# Substitutions in a minibinder against tRNA pseudouridine synthase A

The target is bacterial tRNA pseudouridine synthase A.

Target sequence: MRRILLTVEFHGGGFFGWQRQGAARTVQSTLEEAVRDLVGHEAAVHSSGRTDRGVHALAMAAHVDLDSRLDPASIMMALNARLPQDCKVRRAQEVDPRFHARFDAHSKLYRYSFVLGRSPSPLLADRACHMPRPLDVMAMANAARFLVGPHDFACFESSSDEADDEDGPDITADRYGPAAVASGHSAPPPWRKPRPRGSLRHLMALEVRRVGRLVQIEASADGFLRGMVRSIAGTLTQVGLGRQVPDWVRHVLASRDRREAGANMPPEGLTLVRVVYPPEALKWAP

Starting binder: DIEIENQVEDLNDAAAALSETNPEFKRKHIALQDEFVEARLDGEPPEKLRAIVERMRKLIAAAQQ

The two are predicted to dock like this:
Amino acid sequence: MRRILLTVEFHGGGFFGWQRQGAARTVQSTLEEAVRDLVGHEAAVHSSGRTDRGVHALAMAAHVDLDSRLDPASIMMALNARLPQDCKVRRAQEVDPRFHARFDAHSKLYRYSFVLGRSPSPLLADRACHMPRPLDVMAMANAARFLVGPHDFACFESSSDEADDEDGPDITADRYGPAAVASGHSAPPPWRKPRPRGSLRHLMALEVRRVGRLVQIEASADGFLRGMVRSIAGTLTQVGLGRQVPDWVRHVLASRDRREAGANMPPEGLTLVRVVYPPEALKWAP
Amino acid sequence: DIEIENQVEDLNDAAAALSETNPEFKRKHIALQDEFVEARLDGEPPEKLRAIVERMRKLIAAAQQ
């Protein structure tokens, strides 16, 4: 078995999210079926994180253990011959068998895009949220400053009856995952650092800018809670529309109450841009 | 090497729409792709790799008519 890190681009519109769930068309099931067809055995594809239904990715990171002699470029080409138009492997590399796409991630970058204009944009409608009114980008940027840093982001976590199912035992057992390390079956790799639990996160950057007709919110953090970026986007939109002053966001954060924050913005505006790993986690000479 | 890899990925992109509506085409395209990667693994010379790529190109062209 070799551990391969896949960098995957997908248009989320045709998928019921990342995570396999029954017969639904998901990114995970699509990748797992292509891998099985290529290598002739079942193989679990473990992502750096789960994306909701309709959310896009430029560079989702995922690892898979597979029994093949093909070089990584050949694995990528063979998978792409099997994959549908809306899901493609952009890079494949062999990594240390102790590498874990989720638990070794240093940071992730998400982008939420609005397209401004009274009428929808036919060319951007499936990759940006239509915003018929002007947004005060400076006010949004001022509000965003209050969210940067280590905080309790419970106010931006979506509640759901399905949250227990998605956080429960659907985490596939992995040789070097947290369960195997905690039980003493595997020693942690040298690069693995403890991750905060609960709703504590370090939001490393939150930037708002205008690019032509687009207003883009870019969020970089050590991890994100469910719905966190879409809720931040909804919250900053209230400021951008002049419905709330920038300082209001400070009160939202302090409340730890999701009902105080803005509504989740539509998923078509959200894209996972990249996942960053420590360089030592990616070095491998088999 | 990189040029031939780019050609194969271009052909995979061109084949993707055809494969969604034509299972027979999809099976033939995958078989040629697998032949290509096995030939690379076996160290076959570049002219043999290019011959497989040309067969992929012809398969796609025929399916587009």
């Amino acid at each position: 078995m070799r551990r391969i890190l896949l960098t995957v681009e997908f248009h989320g519109g045709g998928f019921f999210g990342w995570q396999r769930q029954g017969a639904a068309r998901t990114v995970q099931s699509t990748l797992e079926e292509a891998v099985r067809d290529l290598v002739g055995h079942e193989a679990a594809v473990h992502s750096s994180g789960r994306t909701d239904r309709g959310v896009h990715a430029l560079a989702m990171a995922a690892h898979v253990d597979l029994d093949s002699r093909l070089d990584p470029a050949s694995i990528m080409m063979a998978l792409n011959a099997r994959l549908p138009q809306d899901c493609k492997v952009r890079r494949a590399q062999e990594v240390d068998p102790r590498f874990h796409a989720r638990f070794d991630a240093h940071s992730k970058l998400y982008r939420y895009s609005f397209v401004l204009g009274r009428s929808p944009s036919p060319l951007l409608a499936d990759r940006a949220c239509h915003m018929p009114r002007p947004l005060d980008v400076m006010a949004m940027a001022n509000a965003a400053r209050f969210l940067v840093g280590p905080h309790d982001f419970a106010c931006f976590e979506s509640s759901s009856d399905e949250a227990d199912d998605e956080d429960g035992p659907d985490i596939t057992a992995d040789r070097y995952g947290p369960a195997a390390v905690a039980s003493g079956h595997s020693a942690p790799p040298p690069w693995r650092k403890p991750r905060p639990r609960g709703s504590l996160r370090h939001l490393m950057a939150l930037e708002v800018r205008r690019v032509g007709r687009l207003v883009q919110i870019e969020a970089s953090a050590d991890g994100f809670l469910r719905g966190m970026v879409r809720s931040i986007a909804g919250t900053l939109t209230q400021v951008g529309l002049g419905r709330q002053v920038p300082d209001w966001v400070r009160h939202v954060l302090a409340s730890r109450d999701r009902r105080e924050a803005g509504a989740n913005m539509p998923p078509e505006g959200l894209t996972l841009v990249r996942v960053v790993y420590p360089p030592e986690a990616l070095k491998w000479a088999p | 090497d990189i040029e031939i890899e780019n050609q194969v990925e271009d052909l995979n992109d061109a084949a993707a729409a055809l494969s969604e509506t034509n299972p027979e085409f999809k099976r033939k395209h995958i078989a040629l792709q697998d032949e290509f990667v096995e030939a690379r693994l076996d160290g076959e010379p570049p002219e043999k790799l290019r011959a497989i790529v040309e067969r992929m190109r012809k398969l796609i062209a025929a399916a587009q008519q």

All structures and binding outcomes here come from computational prediction, and none has been measured.

## Binder helix 2 and the target's L70–M77 stretch

V37I, applied to the starting binder, yields a far looser predicted binder. V37, in helix 2, packs against the target's L70 and S74, whereas the isoleucine variant cannot be placed on the target with confidence. Isoleucine adds only one carbon, which suggests that this site has little spare room. The starting design remains the reference for comparison.

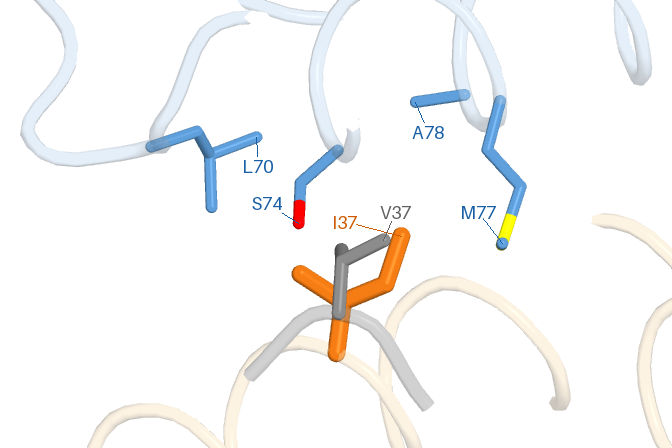
V37I is shown near the target's L70, S74, M77 and A78, with the old side chain in gray, the new one in orange and target residues in blue. The close-ups each come from a single predicted structure, whose polar contacts are dashed; some don't hold up in repeat predictions, and the text doesn't count them.

With R40E, the binder is predicted to underperform the reference by a wide margin. R40 forms a salt bridge with the target's D71 and lies against the target's M77. The variant has no reliable bound model, plausibly because the charge reversal turns attraction to D71 into repulsion. R40 is retained.

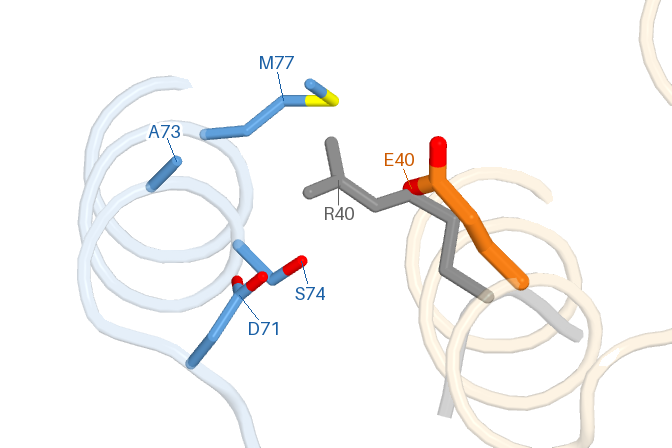
R40E is shown with the target's D71, A73, S74 and M77.

Following E38Q, predicted binding is enhanced. E38 only grazes the target's L70, and Q38 makes no lasting contact with the target, although the binder's I30 gains packing against the target's A81. Removing a negative charge from this acidic binder may help indirectly, but the contacts at position 38 do not explain the gain. This variant becomes the reference.

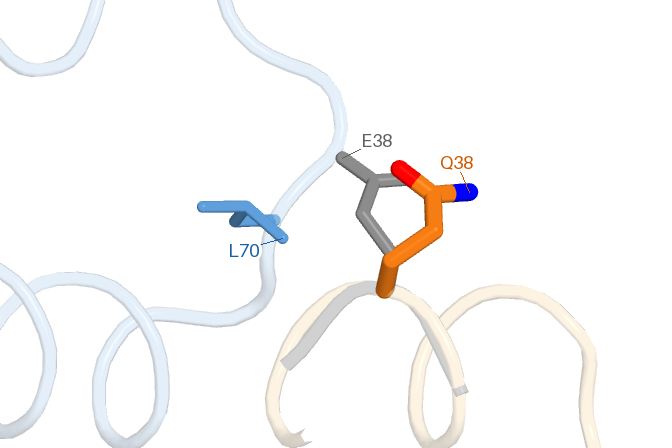
E38Q is shown beside the target's L70.

V37N yields a much weaker binder in the prediction. Asparagine keeps valine's contacts with the target's L70 and S74 and adds a hydrogen bond to the S74 backbone. Elsewhere, the binder's E5 and R40 lose their packing on the target's M77, and the binder's N12 loses its packing on the target's A81. The new bond apparently cannot compensate for placing a polar amide where a compact hydrophobic group fits. V37 stays.

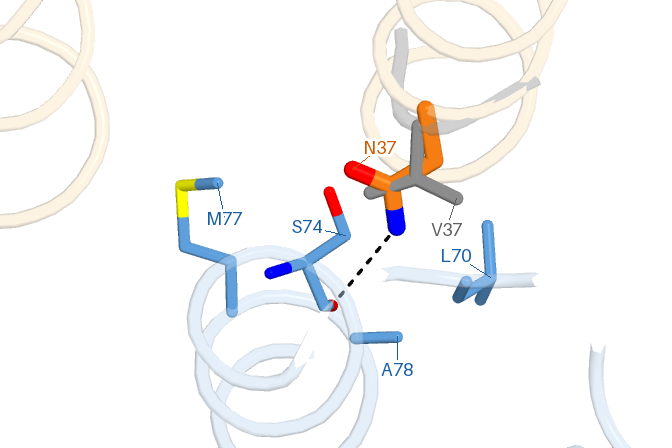
V37N is shown among the target's L70, S74, M77 and A78.

V37I, now assessed alongside Q38, is predicted to fall far short of the reference. Valine's packing on the target's L70 and S74 again gives way to a complex that cannot be modelled confidently, and the substitution is dropped. Taken together, the variants at position 37 suggest a site sensitive to both size and polarity.

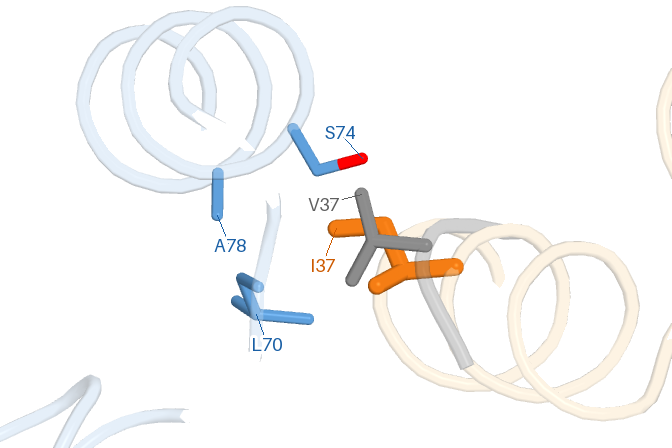
V37I is shown with the target's L70, S74 and A78.

After F36Y, computed binding is sharply reduced. Either ring packs on the target's M77, but with tyrosine, helix 1 of the binder loses contacts: E5 with the target's M77, E9 with its M76 and N12 with its A81. The added hydroxyl may be hard to accommodate beside the methionine, disturbing the way the neighboring helix sits. The reference keeps F36.

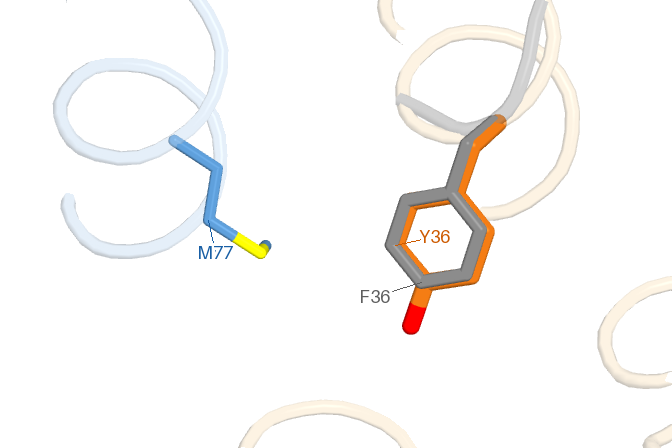
F36Y is shown next to the target's M77.

## Binder helix 1 and the target's surface from M76 to K88

Applying A17L gives a looser predicted binder. Alanine and leucine alike merely brush the target's Q85, so the larger hydrophobic side chain gains nothing beside this polar loop residue. The contacts offer no clear cause for the decline, and A17 is kept.

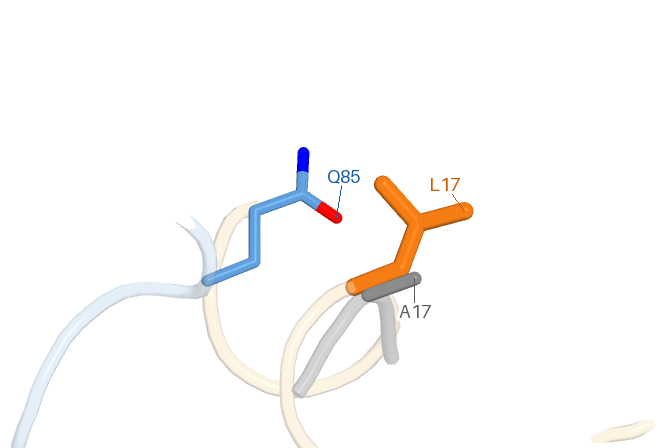
A17L is shown beside the target's Q85.

The S19G variant is predicted to outperform the reference. Neither serine nor glycine contacts the target consistently, but the binder's E9 regains packing against the target's N80, a contact seen in the starting design. Glycine usually destabilizes the middle of a helix, yet near the end of helix 1 its flexibility might let the binder settle differently. Any such effect is indirect. The new reference carries E38Q and S19G.

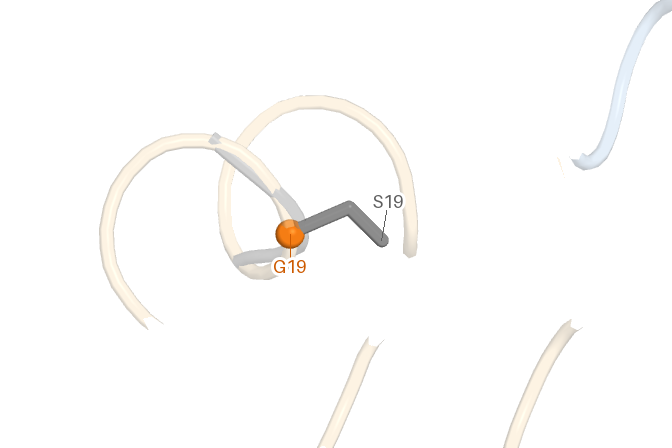
S19G is shown with no target residue close enough to be drawn.

With E5Q, modelled binding is reduced. E5 packs on the target's M77 and lies close to the like charge of the target's D71. Glutamine preserves the packing and removes that apparent repulsion, but the binder's E9 and N12 both lose their packing on the target's N80, and the E9 hydrogen bond to it disappears too. These losses seem to outweigh any electrostatic relief, so E5 remains.

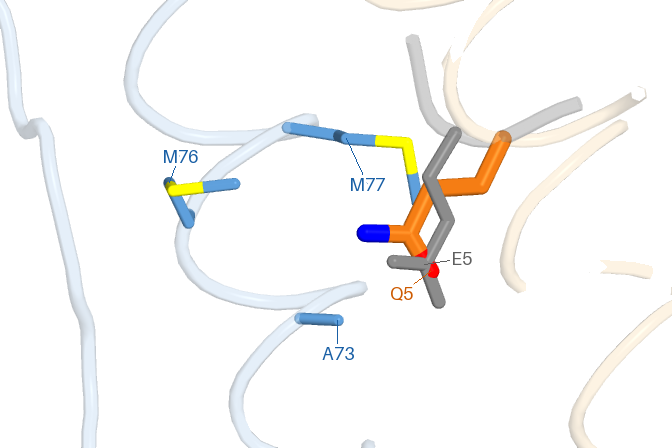
E5Q is shown with the target's A73, M76 and M77.

E9L yields a binder predicted to be far looser. In the reference, E9 packs along the target's M76, M77 and N80, hydrogen-bonds to N80 and forms a salt bridge with the target's K88. Leucine retains only the M77 contact. The binder's N12 also loses its hydrogen bond to the M77 backbone and its packing on N80. Glutamate probably suits this site because its carbon stem can rest on the methionines while its carboxylate reaches polar partners. It stays in place.

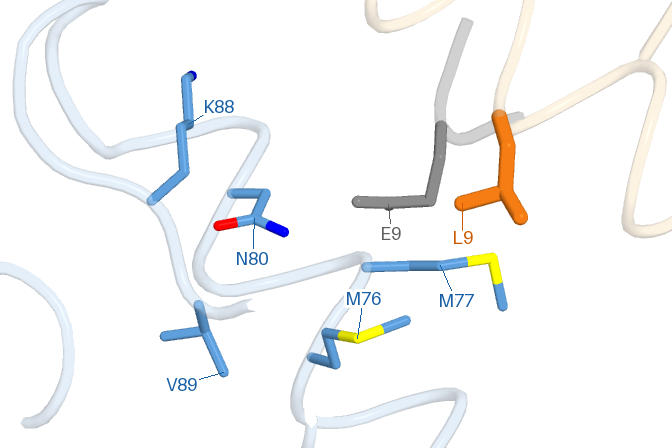
E9L is shown with the target's M76, M77, N80, K88 and V89.

Assessed in the presence of G19, A17L greatly underperforms the reference in the prediction. Here A17 packs against the target's Q85, while leucine makes only glancing contact. Both leucine variants are consistent with a preference for a small side chain, which may let this end of the helix approach the loop. Alanine is again retained.

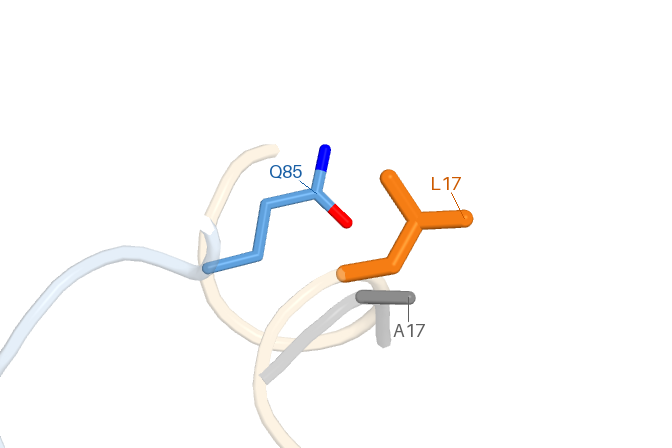
A17L, made in the binder carrying G19, is shown near the target's Q85.

Following N12Q, predicted binding drops steeply. N12 hydrogen-bonds to the backbone of the target's M77 and packs on the target's N80 and A81. Glutamine keeps the hydrogen bond but loses the packing, and the binder's E9 loses its packing on the target's M76 and M77. The extra methylene may hold the helix away from the surface as the amide reaches the same partner. The reference is unchanged.

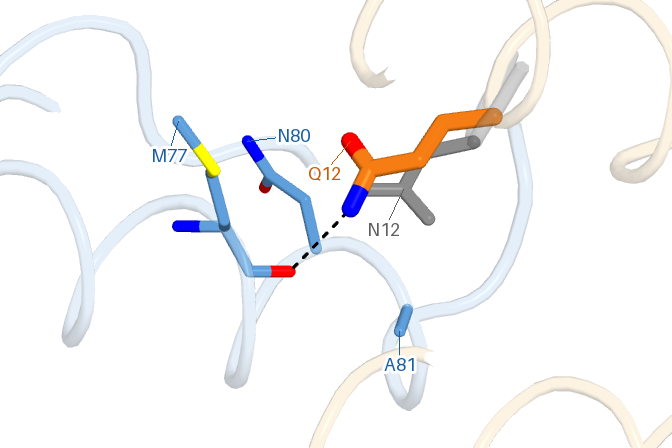
N12Q is shown with the target's M77, N80 and A81.

## Binder helix 2 around the target's A81

I30R produces a much looser predicted binder. I30 packs on the target's A81 and R82, whereas no dependable placement emerges for the arginine variant. A long, positively charged side chain probably both disrupts this packing and repels R82. I30 is kept.

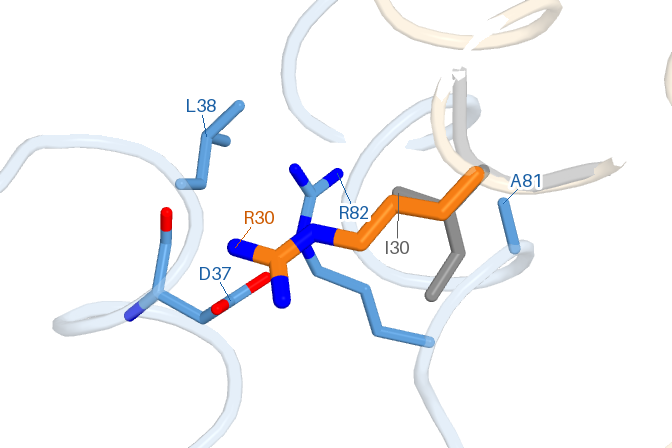
I30R, laid onto the reference's pose, is shown with the target's D37, L38, A81 and R82.

With Q33V, the binder is predicted to outperform the reference. Q33 packs on the target's M77, A78 and A81, and valine keeps the M77 and A81 contacts. The binder's K26 gains a hydrogen bond to the backbone of the target's L83, while the binder's R40 loses its packing on M77. A compact apolar group plausibly matches this methionine and alanine surface better than an amide, even though it touches less of it. The substitution is carried forward.

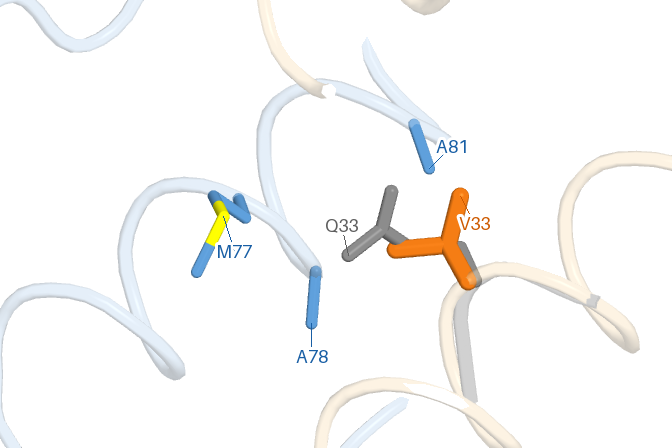
Q33V is shown against the target's M77, A78 and A81.

## The resulting interface

The best design combines S19G, Q33V and E38Q. It is predicted to bind far better than the starting design, and its interface is modelled with confidence.

Final binder: DIEIENQVEDLNDAAAALGETNPEFKRKHIALVDEFVQARLDGEPPEKLRAIVERMRKLIAAAQQ

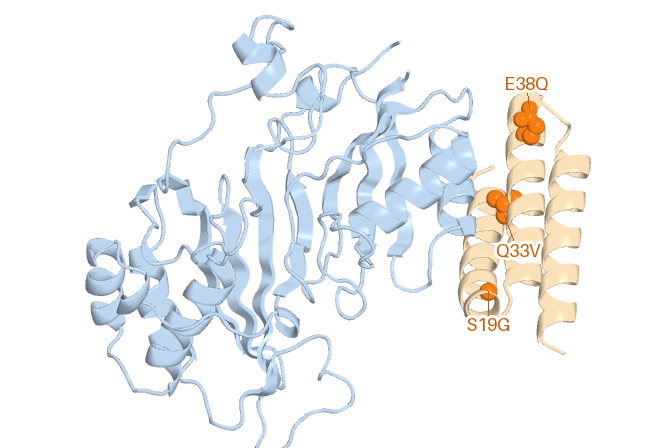
The whole final complex is shown with the target in pale blue, the binder in pale orange and the side chains that differ from the start as orange spheres.

The predictions favor a binder that lays two helices over the target's M77 and A81, with closely fitting apolar side chains at the center. On the binder, these are isoleucine at 30, valine at 33, phenylalanine at 36 and, against the target's L70 and S74, valine at 37.

Around this center, they favor polar residues of matching charge and length. The binder's E9 engages the target's N80 and K88, its short N12 reaches the target's M77 backbone, and its R40 pairs with the target's D71. The binder's D13 and D34 form salt bridges with the target's K88 and R82, respectively, though neither is tested by substitution. Away from the center, the models prefer glutamate at binder position 5, alanine at 17, glycine at 19 and glutamine at 38, the last two without steady target contact.

The changes predicted to weaken binding include added bulk at binder positions 12, 17 and 37, added polarity at 36 and 37, loss of the carboxylate at 5 or 9, and a new like charge facing the target's D71 or R82. An extra hydrogen bond or a relieved repulsion is not favored when the surrounding packing is lost with it.